The surface this nanobody covers is a mostly helical patch on a molybdenum cofactor synthesis domain-containing protein from Clostridium, with nonpolar and charged side chains lying close together.

Target sequence: MITAGIITVNDKGYKEEDDYRGRIIKRYLENRGYQILKYKILKSNQVDLENEMKYMSDELKVNLILTTGGIACRPTDIVPEATKNVIMKEVSGIAEGIRYYNLQRSKNVMLSRGVSGIRGETLIVNLPENPKYLISSLDFALETIEYGVEMVINKIKDCVI

Starting nanobody: QVQLVESGGGVVQPGRSLRLSCAASGFTISNKLMGWYRQAPGKQRELVASIIIVIDLEFYADSVKGRFTISRDNSKNTMYLQMNSLKPEDTAVYYCAKLDFGGSGGIVEYWGQGTQVTVSS

All structures and effects described here are computed with a structural model, so they are plausible but have not been checked by experiment. Residues are numbered sequentially along each chain, without an antibody numbering scheme. Every mutation is in the binder, and each mutant is made from and compared with the working design, the best one so far.

## Mutant 1

Problem: In CDR2, I55 rests against target I24 and makes a backbone hydrogen bond to target R27, while F59 lies against target Y20 and R23. What do I55→E and F59→K do together?

Solution: The pair is predicted to impair binding. The model cannot place the mutant reliably, so there are no new contacts to read. Putting charges at two nonpolar contacts is probably costly, but neither mutation can be blamed alone.

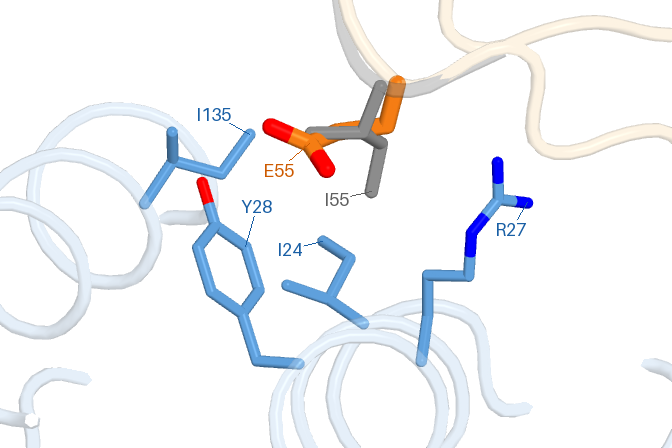
I55→E, with the mutant laid onto the earlier pose, shows the old side chain in gray, the new one in orange, and target I24, R27, Y28 and I135 in blue. Only one of the repeated predictions is pictured each time, with dashes for its possible hydrogen bonds; some don't hold up in repeat predictions, and the text doesn't count them.

## Mutant 2

Problem: S104 in CDR3 has a backbone hydrogen bond to target Y14. How does S104→R fare?

Solution: It is predicted to be tolerated, and the working design stays unchanged. R104 leans on target Y14, binder I55 gains packing against target R27, and binder K65 forms a salt bridge with target E17. These added contacts bring no clear net benefit.

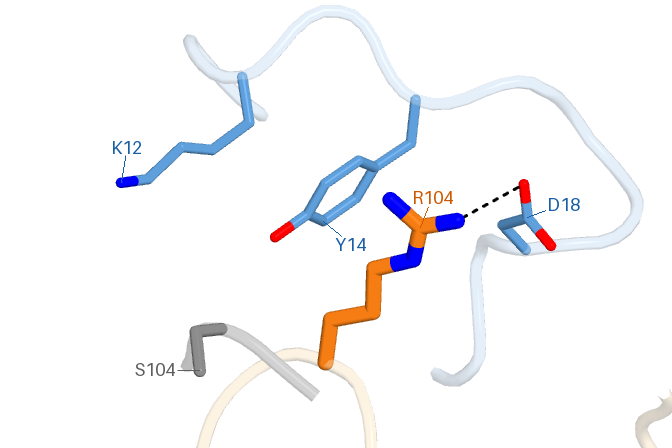
S104→R is shown with target K12, Y14 and D18.

## Mutant 3

Problem: L33 in CDR1 and F59 in CDR2 both touch target Y20, and F59 also meets target R23. What follows from L33→S with F59→V?

Solution: Predicted binding is weaker, and no dependable pose emerges. Both side chains shrink, which probably removes packing around target Y20, though their separate effects are unknown.

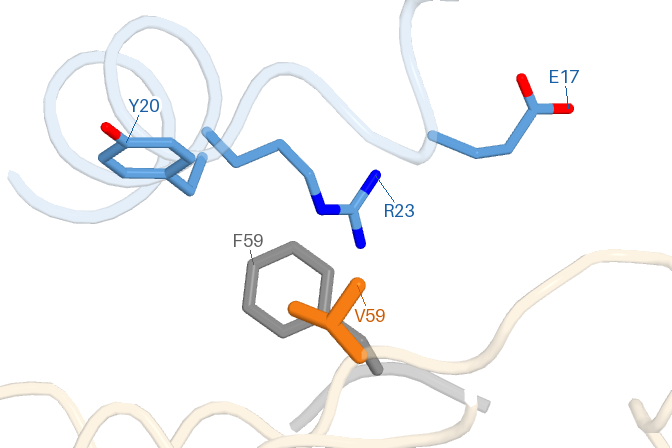
F59→V appears beside target E17, Y20 and R23.

## Mutant 4

Problem: The ring of F101 in CDR3 sits against target P131. What is the effect of F101→S?

Solution: The mutation is predicted to be damaging. The binder's placement becomes uncertain. Aromatic rings stack well on proline, and a small polar serine probably cannot replace that nonpolar surface.

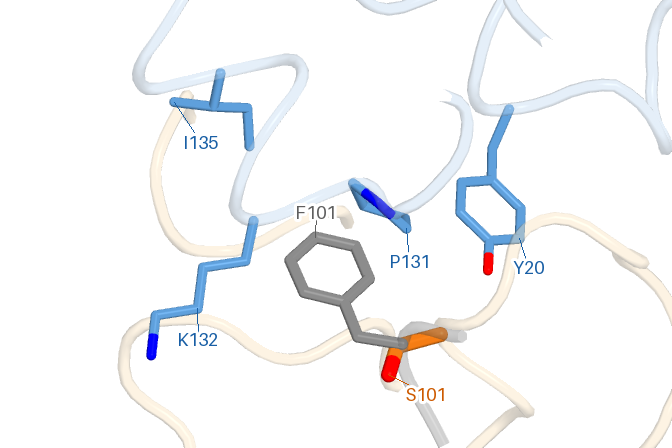
F101→S is drawn with target Y20, P131, K132 and I135.

## Mutant 5

Problem: I55→V removes one carbon from the CDR2 residue that touches target I24 and hydrogen-bonds through the backbone to target R27. What happens?

Solution: This mutant is predicted to bind worse, and the model settles on no trustworthy arrangement. Since valine is also nonpolar and branched, the likely explanation is a close fit that needs isoleucine's reach.

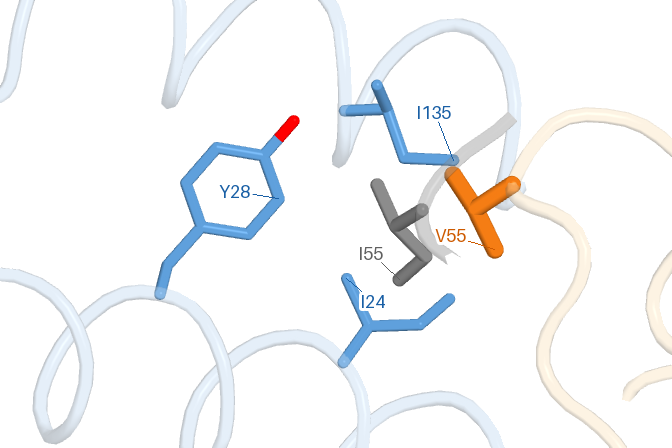
I55→V is shown near target I24, Y28 and I135.

## Mutant 6

Problem: V54 in CDR2 only grazes target I135. What does V54→K do?

Solution: Predicted binding is much stronger, and this mutant becomes the working design. K54 forms a salt bridge with target D139, suggesting that a long, positive side chain reaches a partner valine cannot use. Binder I55 also gains packing on target R27, and binder K65 pairs with target E17. Both of those contacts appear in mutant 2 without benefit, so the bridge to D139 is the likelier cause.

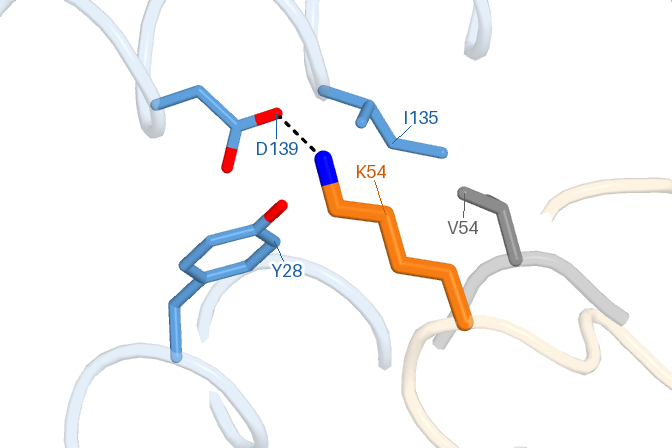
V54→K appears with target Y28, I135 and D139.

## Mutant 7

Problem: F59 in CDR2 covers target Y20 and R23. How does F59→M compare?

Solution: The predicted effect is negative. M59 touches the same two residues, so the contacts alone do not explain the loss. A flat, rigid ring may fit against tyrosine and arginine better than a flexible chain does.

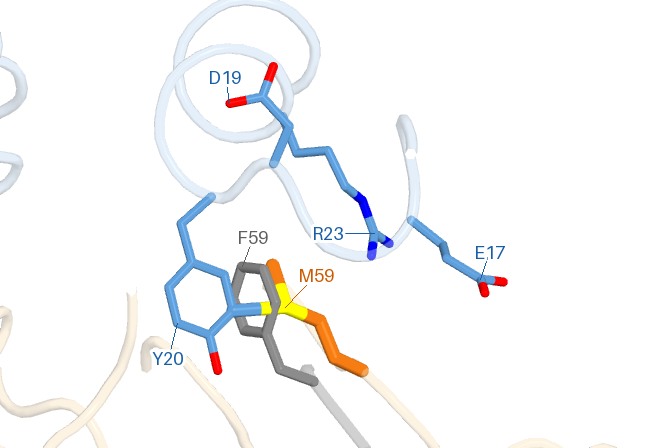
F59→M is drawn among target E17, D19, Y20 and R23.

## Mutant 8

Problem: K54 in CDR2 pairs with target D139. What comes of K54→A?

Solution: Alanine is predicted to impair binding, so K54 stays. A54 makes no lasting contact with the target, which supports the inference that lysine contributes through its salt bridge.

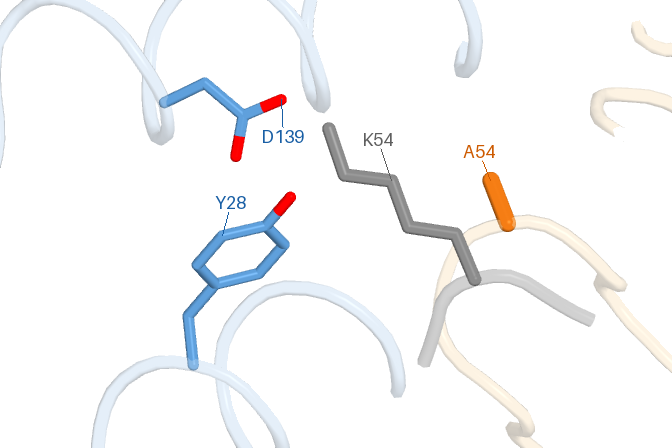
K54→A is shown beside target Y28 and D139.

## Mutant 9

Problem: In the working design, I52 of CDR2 nestles against target Y20 and I24. What does I52→Q change?

Solution: The mutant is predicted to bind far worse. Q52 merely brushes target Y20 and I135. Binder F59 loses its contacts with target Y20 and R23, while binder L57 picks up Y20. Binder D62 is no longer close to the like charge of target E17, but any relief is evidently insufficient. A polar amide probably suits this nonpolar spot poorly and unsettles the neighboring packing.

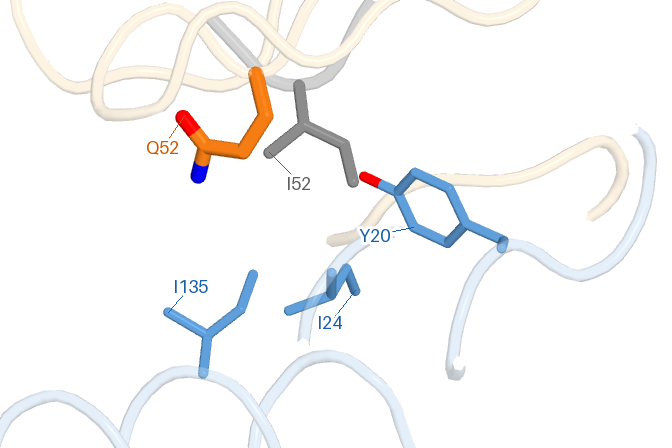
I52→Q appears with target Y20, I24 and I135.

## Mutant 10

Problem: F101 in CDR3 now contacts target P131 and I135. How does F101→L fare?

Solution: Predicted binding is about the same, and the working design keeps F101. L101 holds on to target P131 but loses I135, and binder G102 gains a backbone hydrogen bond to target N130. Set beside the serine result, this suggests that nonpolar bulk matters here and that a ring is not essential.

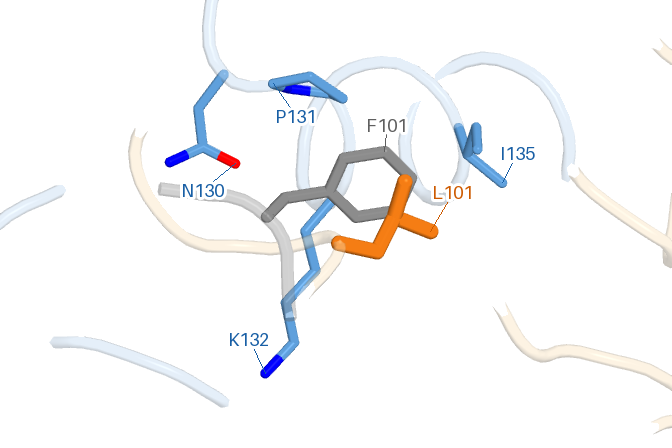
F101→L is drawn with target N130, P131, K132 and I135.

## Mutant 11

Problem: I52→E replaces the CDR2 isoleucine that lies against target Y20 and I24. What is the result?

Solution: The change is predicted to be severely damaging. E52 loses both partners and rests on target I135 instead. As with glutamine, a polar group seems a poor substitute, and partly burying a charge would add a further cost.

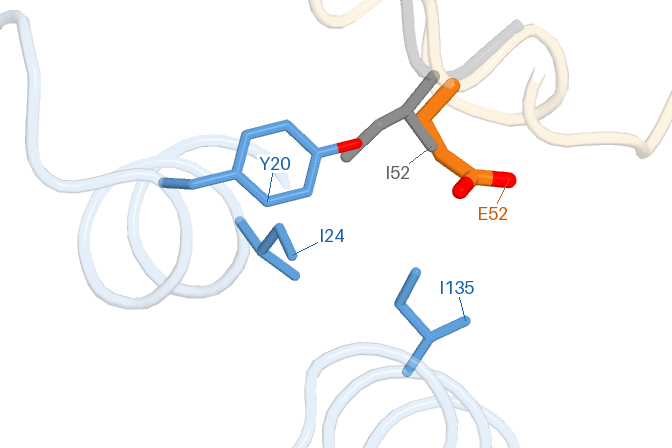
I52→E is shown near target Y20, I24 and I135.

## Mutant 12

Problem: E58 in CDR2 makes a backbone hydrogen bond to target R23, and F101 in CDR3 touches target P131 and I135. What do E58→P and F101→W do together?

Solution: The pair is predicted to be advantageous, and both mutations enter the working design. P58 keeps the backbone bond, while W101 spreads across target Y20, P131 and K132. The larger ring may cover more surface, and proline may stiffen CDR2, but no mutant separates their contributions.

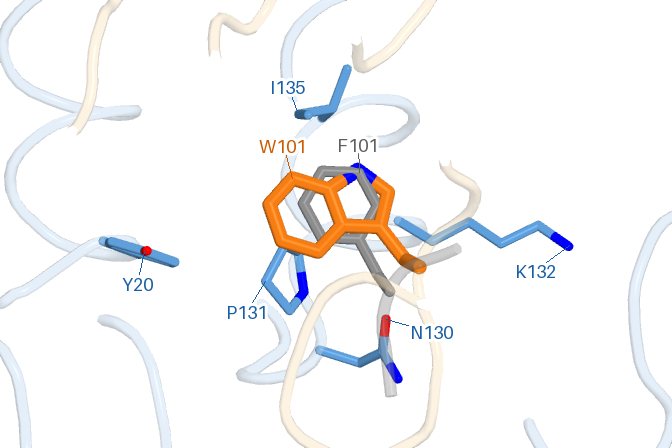
F101→W appears among target Y20, N130, P131, K132 and I135.

## Mutant 13

Problem: F59 in CDR2 still lies against target Y20 and R23. What follows from F59→N?

Solution: Binding is predicted to weaken. N59 keeps target Y20 but loses R23, and binder I52 gains contact with Y20. The short amide probably cannot span both partners, which agrees with the preference for a broad ring inferred from methionine.

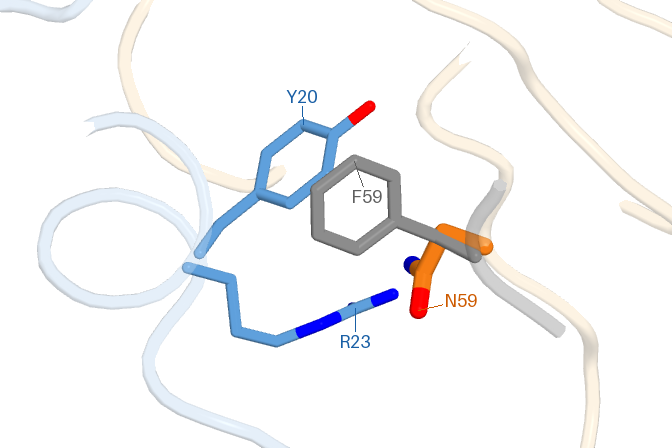
F59→N is drawn beside target Y20 and R23.

## Mutant 14

Problem: I55 in CDR2 now fits against target I24, R27 and Y28, with its backbone hydrogen bond to R27. What does I55→Y do?

Solution: The predicted effect is strongly negative. The binder shifts, leaving Y55 against target I135. The K54 bridge to target D139 disappears, as do the D56 backbone bond to target R27 and the L57 contact with target R23. In their place, binder L33 and S50 meet target Y20, and P58 makes a backbone bond to target R27. Tyrosine seems too large for a site where valine seems too small.

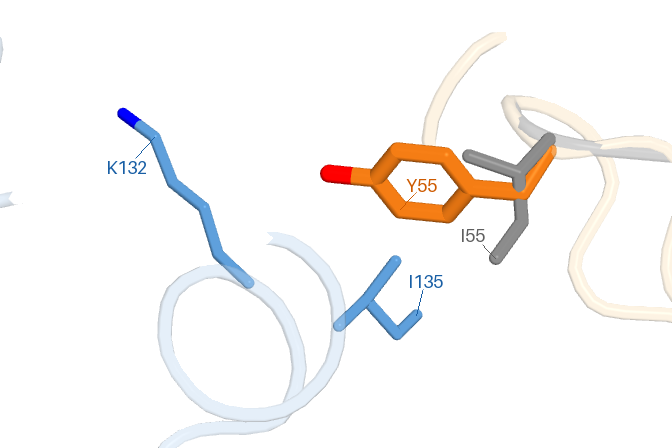
I55→Y is shown with target K132 and I135, the old binder laid onto the new pose.

## Mutant 15

Problem: G106 in CDR3 has no consistent contact with the target. How does G106→I fare?

Solution: It is predicted to improve binding and joins the working design. I106 reaches target Y20, probably adding nonpolar packing where glycine has no side chain to offer.

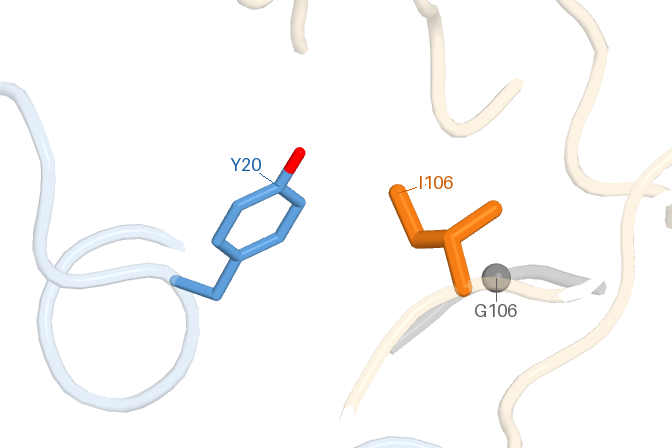
G106→I appears next to target Y20.

## What this target wants

The best design of the series is mutant 15, which carries V54→K, E58→P, F101→W and G106→I and is predicted to bind far better than the starting nanobody.

Final sequence: QVQLVESGGGVVQPGRSLRLSCAASGFTISNKLMGWYRQAPGKQRELVASIIIKIDLPFYADSVKGRFTISRDNSKNTMYLQMNSLKPEDTAVYYCAKLDWGGSGIIVEYWGQGTQVTVSS

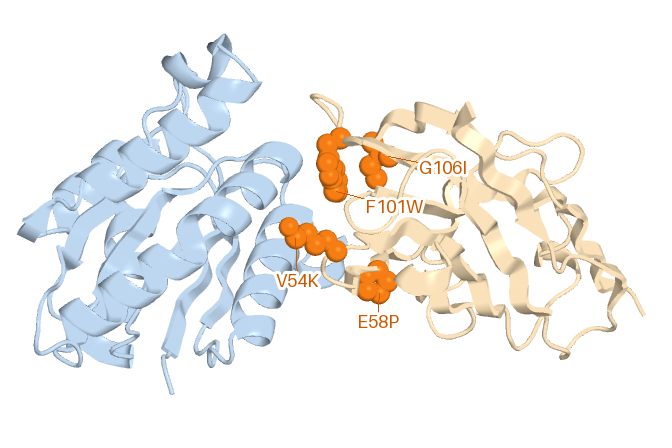
The whole final complex shows the target in pale blue and the binder in pale orange, with side chains that differ from the start as orange spheres.

The predictions favor an interface carried by CDR2 and supported by CDR3. In CDR2, they favor nonpolar I52 and closely fitting I55 against target I24, an aromatic ring at 59 across target Y20 and R23, and a positive side chain at 54 that reaches target D139. Binder L57 adds packing, and backbone hydrogen bonds link positions 55 and 56 to target R27 and position 58 to target R23.

In CDR3, they favor nonpolar bulk at 101 over target P131 and isoleucine at 106 against target Y20. Leucine and phenylalanine serve about equally at 101, while the predicted advantage of tryptophan is seen only together with P58.

The predictions argue against polar or charged residues at 52, shrinking or greatly enlarging I55, giving up the ring at 59 or the charge at 54, and placing a small polar residue at 101.